# Side-chain replacements in a minibinder for methionyl-tRNA formyltransferase

The target is methionyl-tRNA formyltransferase.

Target sequence: MSAAAGPKVAFFASPAFALPVLEALRAEFEVVLVVAQPDKPVGRGLKLTPPPVAARAAELGLPLAQPHKLRGNADFAAQLRDSGADVAVTCAYGKILPAGVLEIPRFGFLNTHTSLLPRYRGAAPIQWALIRGETVTGTTIMQTDEGMDTGPVLLQEELPIRPEWTSVELSAALSEQAAALIVRALRTLETLTPQPQDEAQATHAPLLVKEDGFVRWADPAQAVLDRFRGVAAWPQTTAFFGGKRLKLAGLTLGQGKGQPGKVLQVGAGGLTVACGEGAVCIATVQPEAKKAQPAQVWAQGQNVEQGARFDLWEPPQG

Starting binder sequence: MSVYERTYRMFEEDLAQMLRQFLEENGGDPDNPDYKDLKEDAAERLEAFRRKMERLEREDARR

The two are predicted to dock like this:
């Protein structure tokens, strides 16, 4: 392809995170096919709803495919081939891409991964960067290969993490960075030299589970806060008190020390709770199946006073 | 354990976790066709990745 013409792009993506990437690709290149997950039931009414990328592609009049299955799907493979795509771009698409699909575009598949690969390979790089206390993360554009996030790197850009950000704010910033970086990668594709990743530097960002949101009161206060920031969108911060689940919100660093999980103060600003080192302040509590309420109000209603203690939880060994 | 074996085990666990989570979210039925598809996709990808890690390990040993 020539630099003046630019490649024809097939875009594989589903969630709202990928919308800035779609807009940037549409503005700069010919997007010949958008591939998104099928419509799914959402909300209380379980209304069948297109993924955000599918809805946006329809609004823009872009060709759209929503295959339920990729492996062995001859109709989809023909559709991708007939689209004339020179390259495919993935951004949070959500299916494993079979070798037969990966081979169809002549320049292959490029993935937008929201970490500084080889660090934070896996499904949840944004969240794990926060949970593990990183102050810098970034976006990597890489060629997709047979592994998960193991292919050679084409471009990479750092992004400083502001201390007050949760995964919500960080995701938005990384989405904008990914949009700019993929355009740059596609403009320079034929001059970029793919760089193999250093396997010795690889770290892992596995898919989050509900237990990743459980407060580990024995951790230092900053680690408790880092986890809160990382799980803010899902699974959210969960603690246990008297065997009952509580969602916690509005966590900040607090003052004082004590045994992990011990309530040090109940006041208008919330509950101050000791960690393994230091303390956090909790502004909001949401008991299971109830509305969120100020932490002080919850404590008054439950007769929780200074000296009360949250249940301790630790991850299983192994 | 070599770095290549460790990387393979992390990927294997990632895929296993994806499969477990799919079952939990979809009624726990191992005969769900979408689950069967995911399982086959994961197995194919894992085998391809195993071959890549073995190649890289052999190449590293020759240096």
């Amino acid at each position: 392809m020539s630099a003046a013409a630019g490649p024809k792009v097939a875009f594989f993506a589903s969630p709202a995170f990928a919308l800035p990437v779609l807009e940037a690709l549409r503005a700069e290149f010919e997007v010949v096919l958008v591939v998104a997950q099928p419509d799914k039931p959402v909300g209380r009414g379980l209304k069948l709803t297109p993924p955000p990328v599918a809805a946006r592609a329809a609004e823009l009049g872009l060709p759209l495919a929503q295959p339920h299955k990729l492996r062995g799907n001859a109709d989809f493979a023909a559709q991708l081939r007939d689209s004339g795509a020179d390259v495919a771009v993935t951004c949070a698409y959500g299916k494993i891409l079979p070798a037969g699909v990966l081979e169809i575009p002549r320049f292959g598949f490029l993935n937008t991964h929201t970490s500084l690969l080889p660090r934070y390979r896996g499904a949840a790089p944004i969240q794990w960067a926060l949970i593990r206390g990183e102050t810098v993360t970034g976006t990597t554009i890489m060629q997709t290969d047979e592994g998960m996030d193991t292919g050679p790197v084409l471009l990479q850009e750092e992004l400083p993490i502001r201390p007050e950000w949760t995964s919500v704010e960080l995701s938005a910033a990384l989405s904008e960075q990914a949009a700019a970086l993929i355009v740059r990668a596609l403009r320079t594709l034929e001059t970029l030299t793919p760089q193999p990743q250093d396997e010795a530097q690889a770290t892992h960002a596995p898919l989050l589970v509900k237990e990743d949101g459980f407060v580990r009161w024995a951790d230092p206060a900053q680690a408790v806060l880092d986890r809160f920031r990382g799980v803010a969108a899902w699974p959210q911060t969960t603690a246990f008190f008297g065997g009952k689940r509580l969602k916690l919100a509005g966590l900040t660093l607090g003052q004082g020390k004590g045994q992990p999980g011990k309530v040090l103060q109940v006041g208008a600003g919330g509950l101050t709770v000791a960690c393994g080192e230091g303390a956090v302040c909790i502004a909001t509590v949401q008991p299971e199946a109830k509305k969120a309420q100020p932490a002080q109000v919850w404590a008054q209603g439950q007769n929780v006073e200074q000296g009360a203690r949250f249940d301790l939880w630790e991850p299983p060994q192994g | 354990m070599s770095v290549y074996e460790r990387t393979y085990r992390m990927f294997e666990e990632d895929l296993a976790q994806m499969l477990r989570q799919f079952l939990e979210e979809n009624g726990g039925d191992p005969d769900n066709p979408d689950y069967k598809d995911l399982k086959e996709d994961a197995a194919e990808r894992l085998e391809a990745f195993r071959r890549k890690m073995e190649r890289l390990e052999r190449e590293d040993a020759r240096r």

All structures and binding outcomes described here are computed predictions, not laboratory measurements.

## Step 1: Leu15Asn

Leu15, in the binder's first helix, only grazes the target's Ile96 and Met148. Replacing it with asparagine gives a predicted loss, so the starting design remains the incumbent, the best design so far. The variant cannot be placed on the target with confidence. Leucine's faint contacts explain little, but it may support the binder's own hydrophobic packing, which a polar residue with a low helix propensity would do poorly.

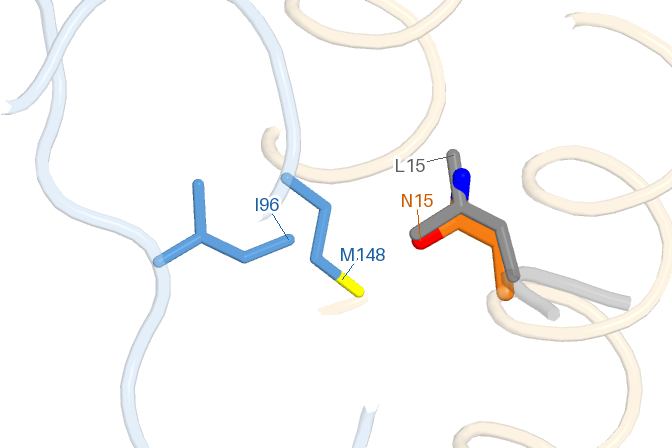
Leu15Asn is shown beside target Ile96 and Met148, with the old side chain gray, the new one orange and target residues blue. Here and below, any dashes link polar atoms that lie close in one sampled model; the description keeps to bonds found in a majority of the models.

## Step 2: Leu15Pro

The same leucine, at the fringe of target Ile96 and Met148, becomes proline. The predicted loss is large, and Leu15 stays. No reliable binding arrangement emerges. Proline lacks the backbone amide hydrogen that a helix needs, so it probably adds a distortion of the first helix to the cost of removing leucine.

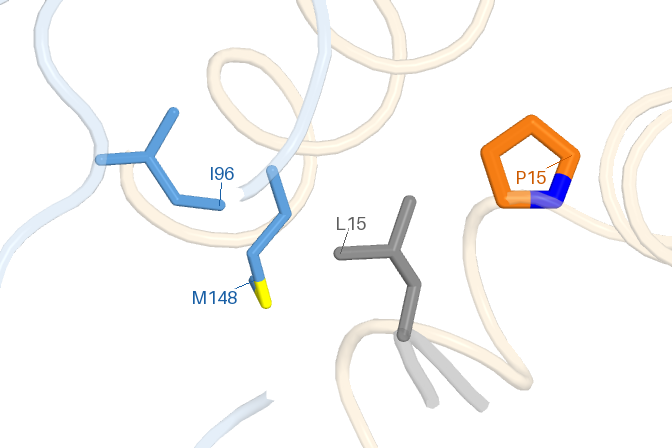
Leu15Pro is superimposed on the incumbent's pose, near target Ile96 and Met148.

## Step 3: Glu5Gln

Glutamine replaces Glu5, a first-helix residue with no persistent target contact. Predicted binding is essentially unchanged, and the replacement is not kept. Glutamine finds no lasting partner on the target either, which suggests that the charge here matters little.

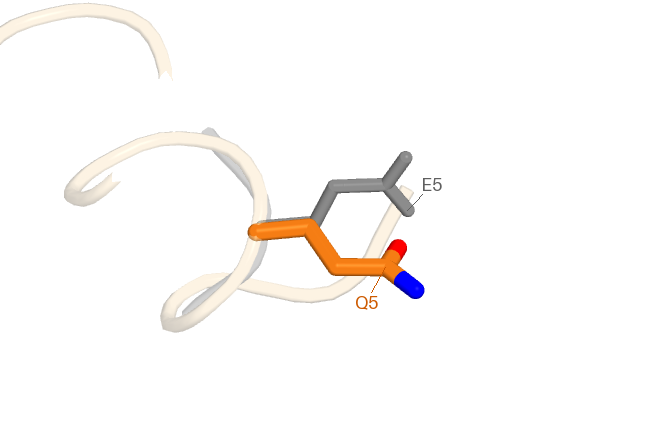
Glu5Gln is shown with no target residue near enough to draw.

## Step 4: Asp14Ser

Asp14 of the first helix lies against target His204 and forms a hydrogen bond with it. With serine in its place, there is neither a clear predicted gain nor a loss, and the incumbent stands. Serine preserves the hydrogen bond and packs against target Met148 instead. A small hydrogen-bonding group seems sufficient, with or without a negative charge.

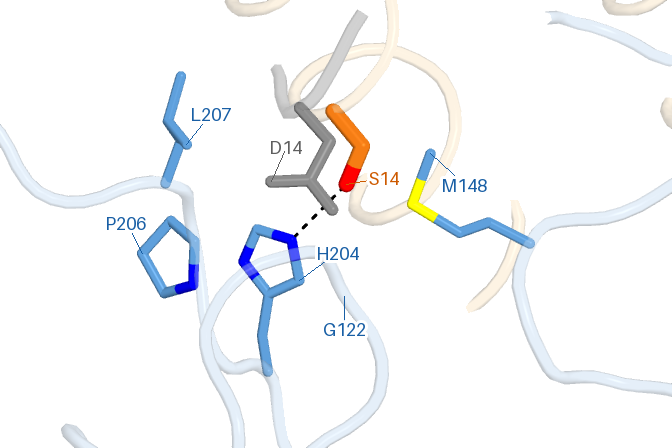
Asp14Ser appears among target Gly122, Met148, His204, Pro206 and Leu207.

## Step 5: Asp41Trp

In the binder's second helix, Asp41 forms a salt bridge with target Arg71 and rests against both that residue and Ile96. Tryptophan here brings a large predicted loss and is discarded. The modelled complex is too uncertain to assign contacts. The likeliest explanation is that the bulky, rigid indole does not fit the available space.

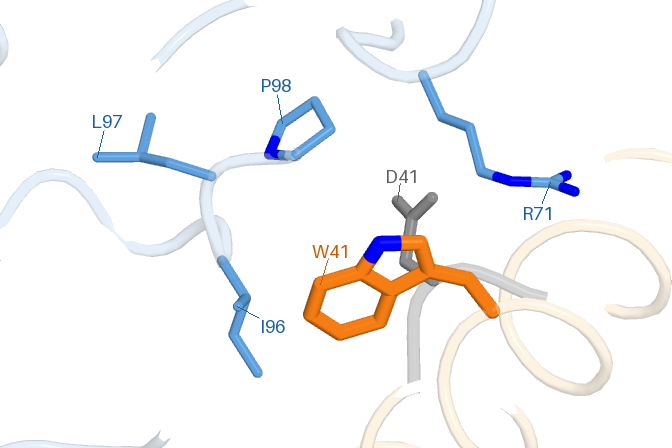
Asp41Trp is drawn with target Arg71, Ile96, Leu97 and Pro98.

## Step 6: Met53Glu

Met53, late in the second helix and in marginal contact with target Glu199, is changed to glutamate. A large predicted loss follows, leaving the incumbent in place. The variant has no dependable placement on the target. The new carboxylate may repel Glu199, or it may disturb hydrophobic packing within the binder.

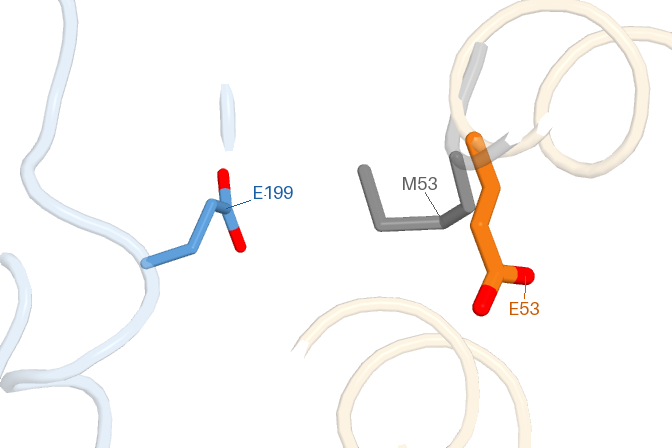
Met53Glu is shown near target Glu199.

## Step 7: Gln21His/Arg45Met

This step replaces one residue in each helix. Binder Gln21 touches target Leu207, while binder Arg45 lies against target Ile96 and Glu146 and hydrogen bonds to the backbones of Leu97 and Glu146. With histidine at 21 and methionine at 45, predicted binding stays about level, and neither is carried forward.

His21 still meets Leu207. Met45 retains the Ile96 contact but loses the hydrogen bonds. A flexible nonpolar chain may substitute for part of arginine's role, although the paired change could also conceal opposing effects.

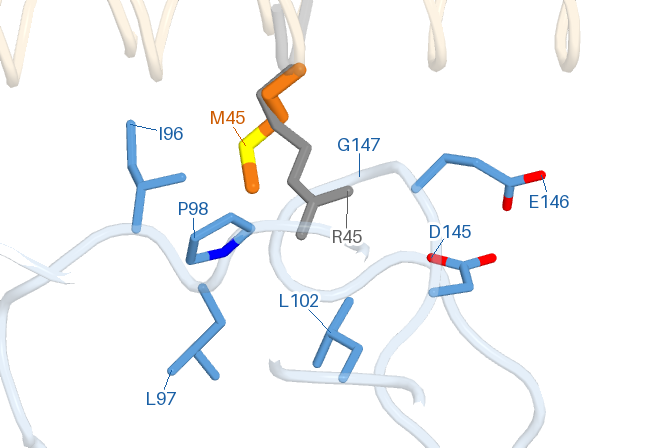
Arg45Met, one of the two replacements, appears with target residues including Ile96, Leu97 and Glu146.

## Step 8: Gln17Lys

Gln17, in the first helix, packs against target Leu207 and hydrogen bonds to its backbone. Exchanging it for lysine produces a predicted loss, so glutamine is retained. No trustworthy bound structure is available to explain this. Glutamine's neutral amide can both donate and accept hydrogen bonds, and may suit the target backbone better than a charged group that can only donate.

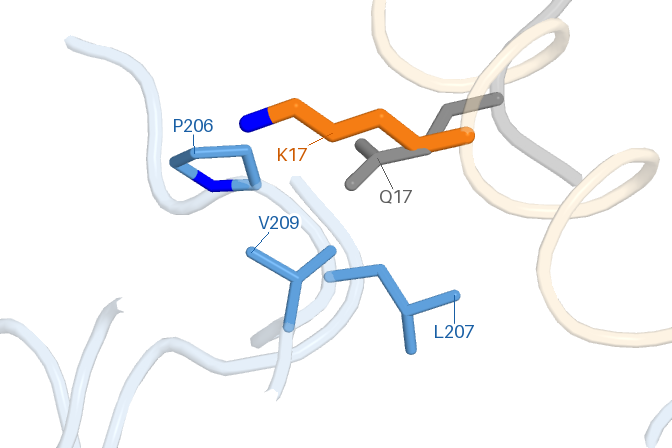
Gln17Lys is drawn beside target Pro206, Leu207 and Val209.

## Step 9: Asp41Leu

Leucine takes the place of binder Asp41, which contacts target Ile96 and pairs with the charge of Arg71. The result is a predicted gain, and this variant becomes the incumbent.

Leu41 packs against target Arg71, Ile96 and now Pro98. Elsewhere, binder Asp37 gains contact with target Arg71 but loses its salt bridge to Lys69, and binder Gln21 parts from target Leu207. Isoleucine, proline and the hydrocarbon stem of arginine offer a largely nonpolar surface, and covering it appears to be worth more than the salt bridge at position 41.

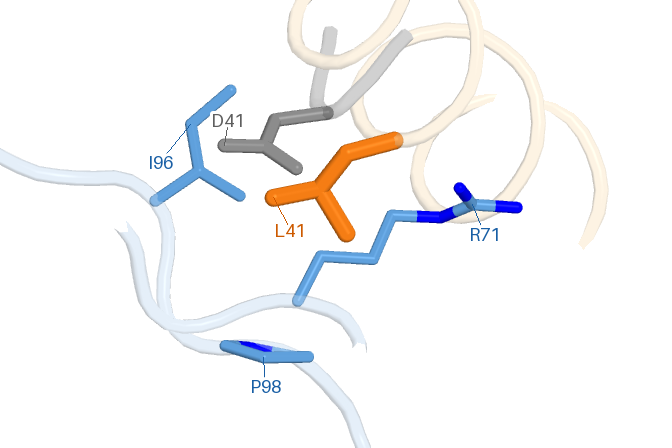
Asp41Leu is shown with target Arg71, Ile96 and Pro98.

## Step 10: Met53Phe

Binder Met53, which only brushes target Glu199, becomes phenylalanine. The prediction shows no appreciable change, so the incumbent keeps methionine. Phe53 makes no sustained target contact, although other contacts shift: binder Thr7, for example, gains a hydrogen bond to target Arg121. Tolerance of phenylalanine but not glutamate suggests that this position needs hydrophobic character, perhaps for the binder's own fold.

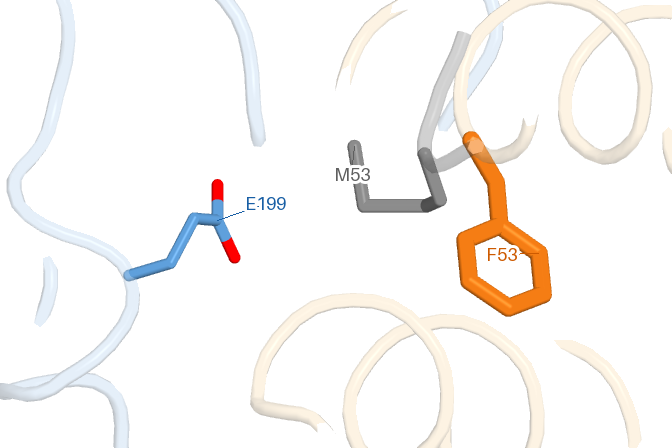
Met53Phe is drawn alongside target Glu199.

## Step 11: Leu41Val

Binder Leu41, seated against target Arg71, Ile96 and Pro98, is shortened to valine. This yields a large predicted gain, and the Val41 design takes over as incumbent.

Valine keeps those neighbors and adds target Leu97. Binder Phe11 now reaches target Ile96, binder Gln21 returns to target Leu207, and binder Asp34 hydrogen bonds to target His68. Binder Asp37 gives up its packing and salt bridge with target Arg71. The compact, β-branched side chain probably fills the site while letting both helices settle against the target, outweighing valine's lower helix propensity.

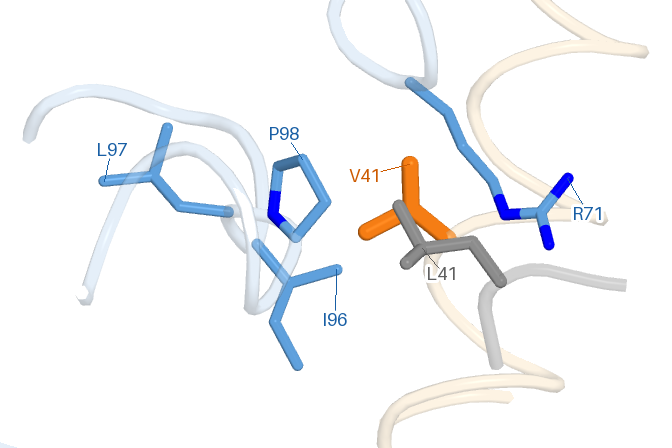
Leu41Val appears with target Arg71, Ile96, Leu97 and Pro98.

## Step 12: Val41Ala

Alanine replaces binder Val41, removing two methyl groups from a residue that touches target Arg71, Ile96, Leu97 and Pro98. The predicted loss is large, and valine stays. Ala41 reaches only Ile96. Binder Leu38 gains contact with that same target residue, but binder Phe11 and Leu15 lose theirs. The series points to a narrow size preference: alanine seems too small, tryptophan too large, and leucine a less exact fit than valine.

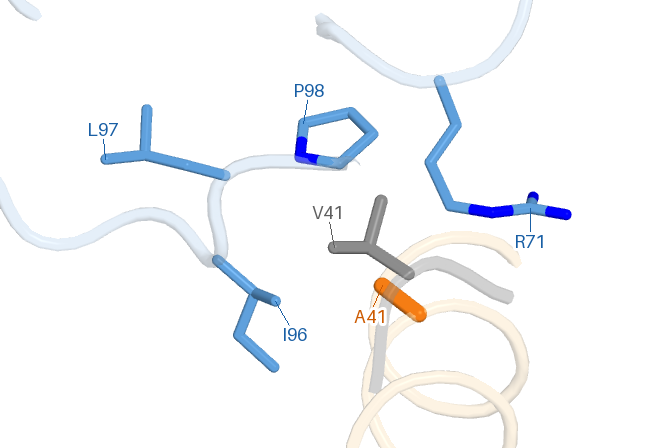
Val41Ala is shown beside target Arg71, Ile96, Leu97 and Pro98.

## Step 13: Arg45Phe

In the incumbent, Arg45 packs against target Ile96, Leu102 and Glu146, and hydrogen bonds to the backbones of Leu97, Asp145, Glu146 and Gly147. Substituting phenylalanine causes a large predicted loss, so arginine remains.

The variant's position on the target is uncertain. A phenyl ring cannot reproduce the hydrogen bonds with which arginine links two target loops. Yet neither can methionine, which is tolerated alongside Gln21His in step 7. The ring's rigid shape may therefore contribute, or the hydrogen bonds may matter more once Val41 is present.

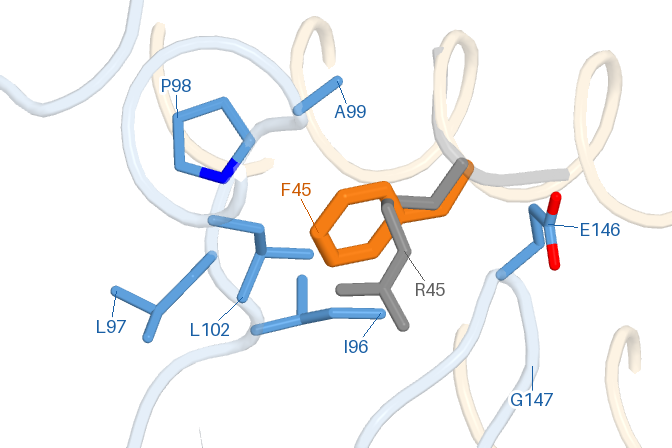
Arg45Phe is superimposed on the incumbent's pose, among target residues including Ile96, Leu97, Leu102, Glu146 and Gly147.

## Step 14: Leu38Lys/Glu44Leu

Two second-helix residues change together. Leu38, which lies against target Lys95, becomes lysine. Glu44, which forms a salt bridge with target Arg71, touches Pro98 and hydrogen bonds to the Ala99 backbone, becomes leucine. Together they incur a large predicted loss, and both are dropped.

No reliable complex is obtained. Lys38 may be repelled by target Lys95, and Leu44 cannot make glutamate's polar interactions, but the loss cannot be assigned to either replacement alone.

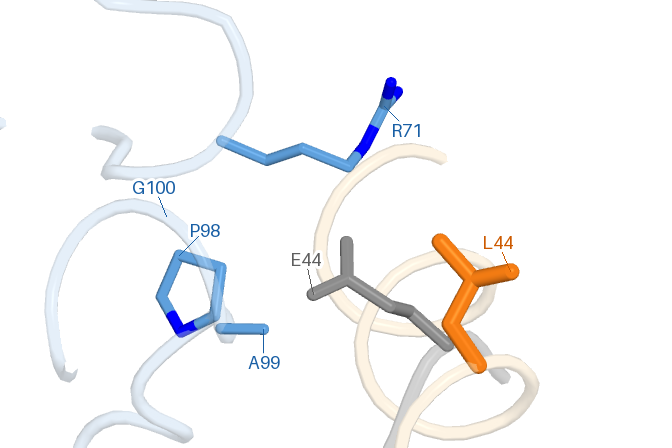
Glu44Leu, one member of the pair, is drawn with target Arg71, Pro98, Ala99 and Gly100.

## Step 15: Thr7Ser/Met10His

In the first helix, Thr7 hydrogen bonds to target Glu199, and Met10 rests against target His204. Changing them to serine and histidine, respectively, gives a predicted gain, and both pass into the new incumbent.

Ser7 hydrogen bonds to target Arg121 as well as Glu199, His10 maintains the packing with His204, and binder Arg6 gains a hydrogen bond to the backbone of target Ala202. This extended polar network may explain the gain, although the contribution of each replacement is unresolved.

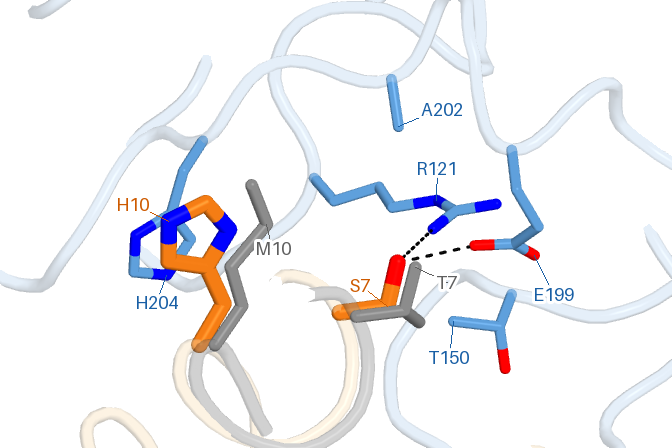
Thr7Ser/Met10His appears with target Arg121, Thr150, Glu199, Ala202 and His204.

## Step 16: Lys52His

Lys52 of the second helix forms salt bridges with target Asp145 and Glu146. Histidine at this position leads to a predicted loss, and the incumbent is unchanged. His52 touches Glu146 but makes neither salt bridge, and binder Arg6 loses its hydrogen bond to target Ala202. Being shorter and mostly uncharged at neutral pH, histidine is probably a poorer partner for this acidic pair.

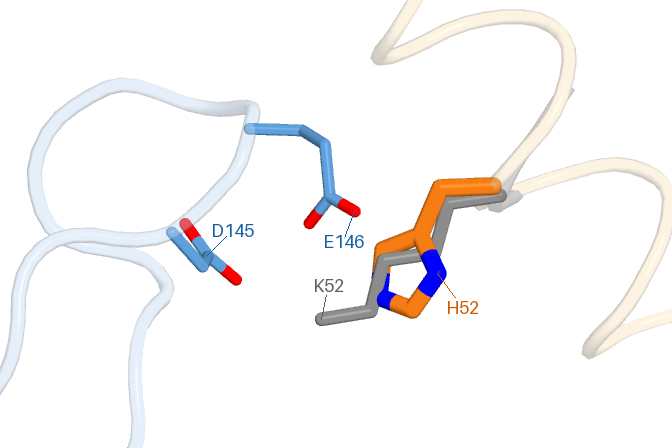
Lys52His is shown beside target Asp145 and Glu146.

## The resulting design: Thr7Ser/Met10His/Asp41Val

The best design overall is the incumbent from step 15. It shows a large predicted gain over the starting binder, and its interface is modelled with confidence.

Final binder sequence: MSVYERSYRHFEEDLAQMLRQFLEENGGDPDNPDYKDLKEVAAERLEAFRRKMERLEREDARR

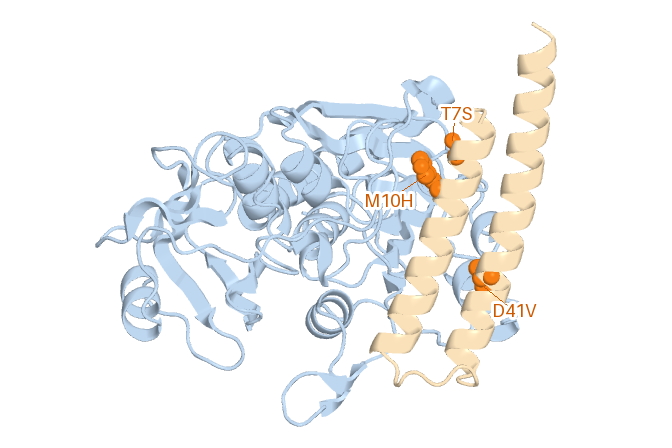
The final complex is shown with the target pale blue, the binder pale orange and the side chains of Thr7Ser/Met10His/Asp41Val as orange spheres.

## What the target wants from a binder

The predictions most clearly favor a compact hydrophobic side chain at binder position 41, against target Arg71 and the Ile96 to Pro98 loop. Valine is the best of those tried. Binder Phe11, Leu15 and Met18 also gather around target Ile96, while binder Phe11 and Phe49 cover the target loop around Gly147, although of these only Leu15 is tested.

Around this center, the predictions favor matched polar groups: lysine at binder position 52 for target Asp145 and Glu146, and glutamine at 17 for the backbone of target Leu207. Position 45 appears to suit a long, flexible side chain, with arginine also supplying hydrogen bonds to the target backbone. Binder Ser7 and His10 are favored as a pair near target Arg121, Glu199 and His204, and the evidence for keeping binder Leu38 and Glu44 is likewise joint.

The binder tolerates glutamine at 5, serine at 14 and phenylalanine at 53 without clear predicted benefit. The predictions argue against tryptophan or alanine at 41, phenylalanine at 45, lysine at 17 and histidine at 52. They also disfavor asparagine or proline at 15 and glutamate at 53, where hydrophobic residues seem to matter even when they make little contact with the target.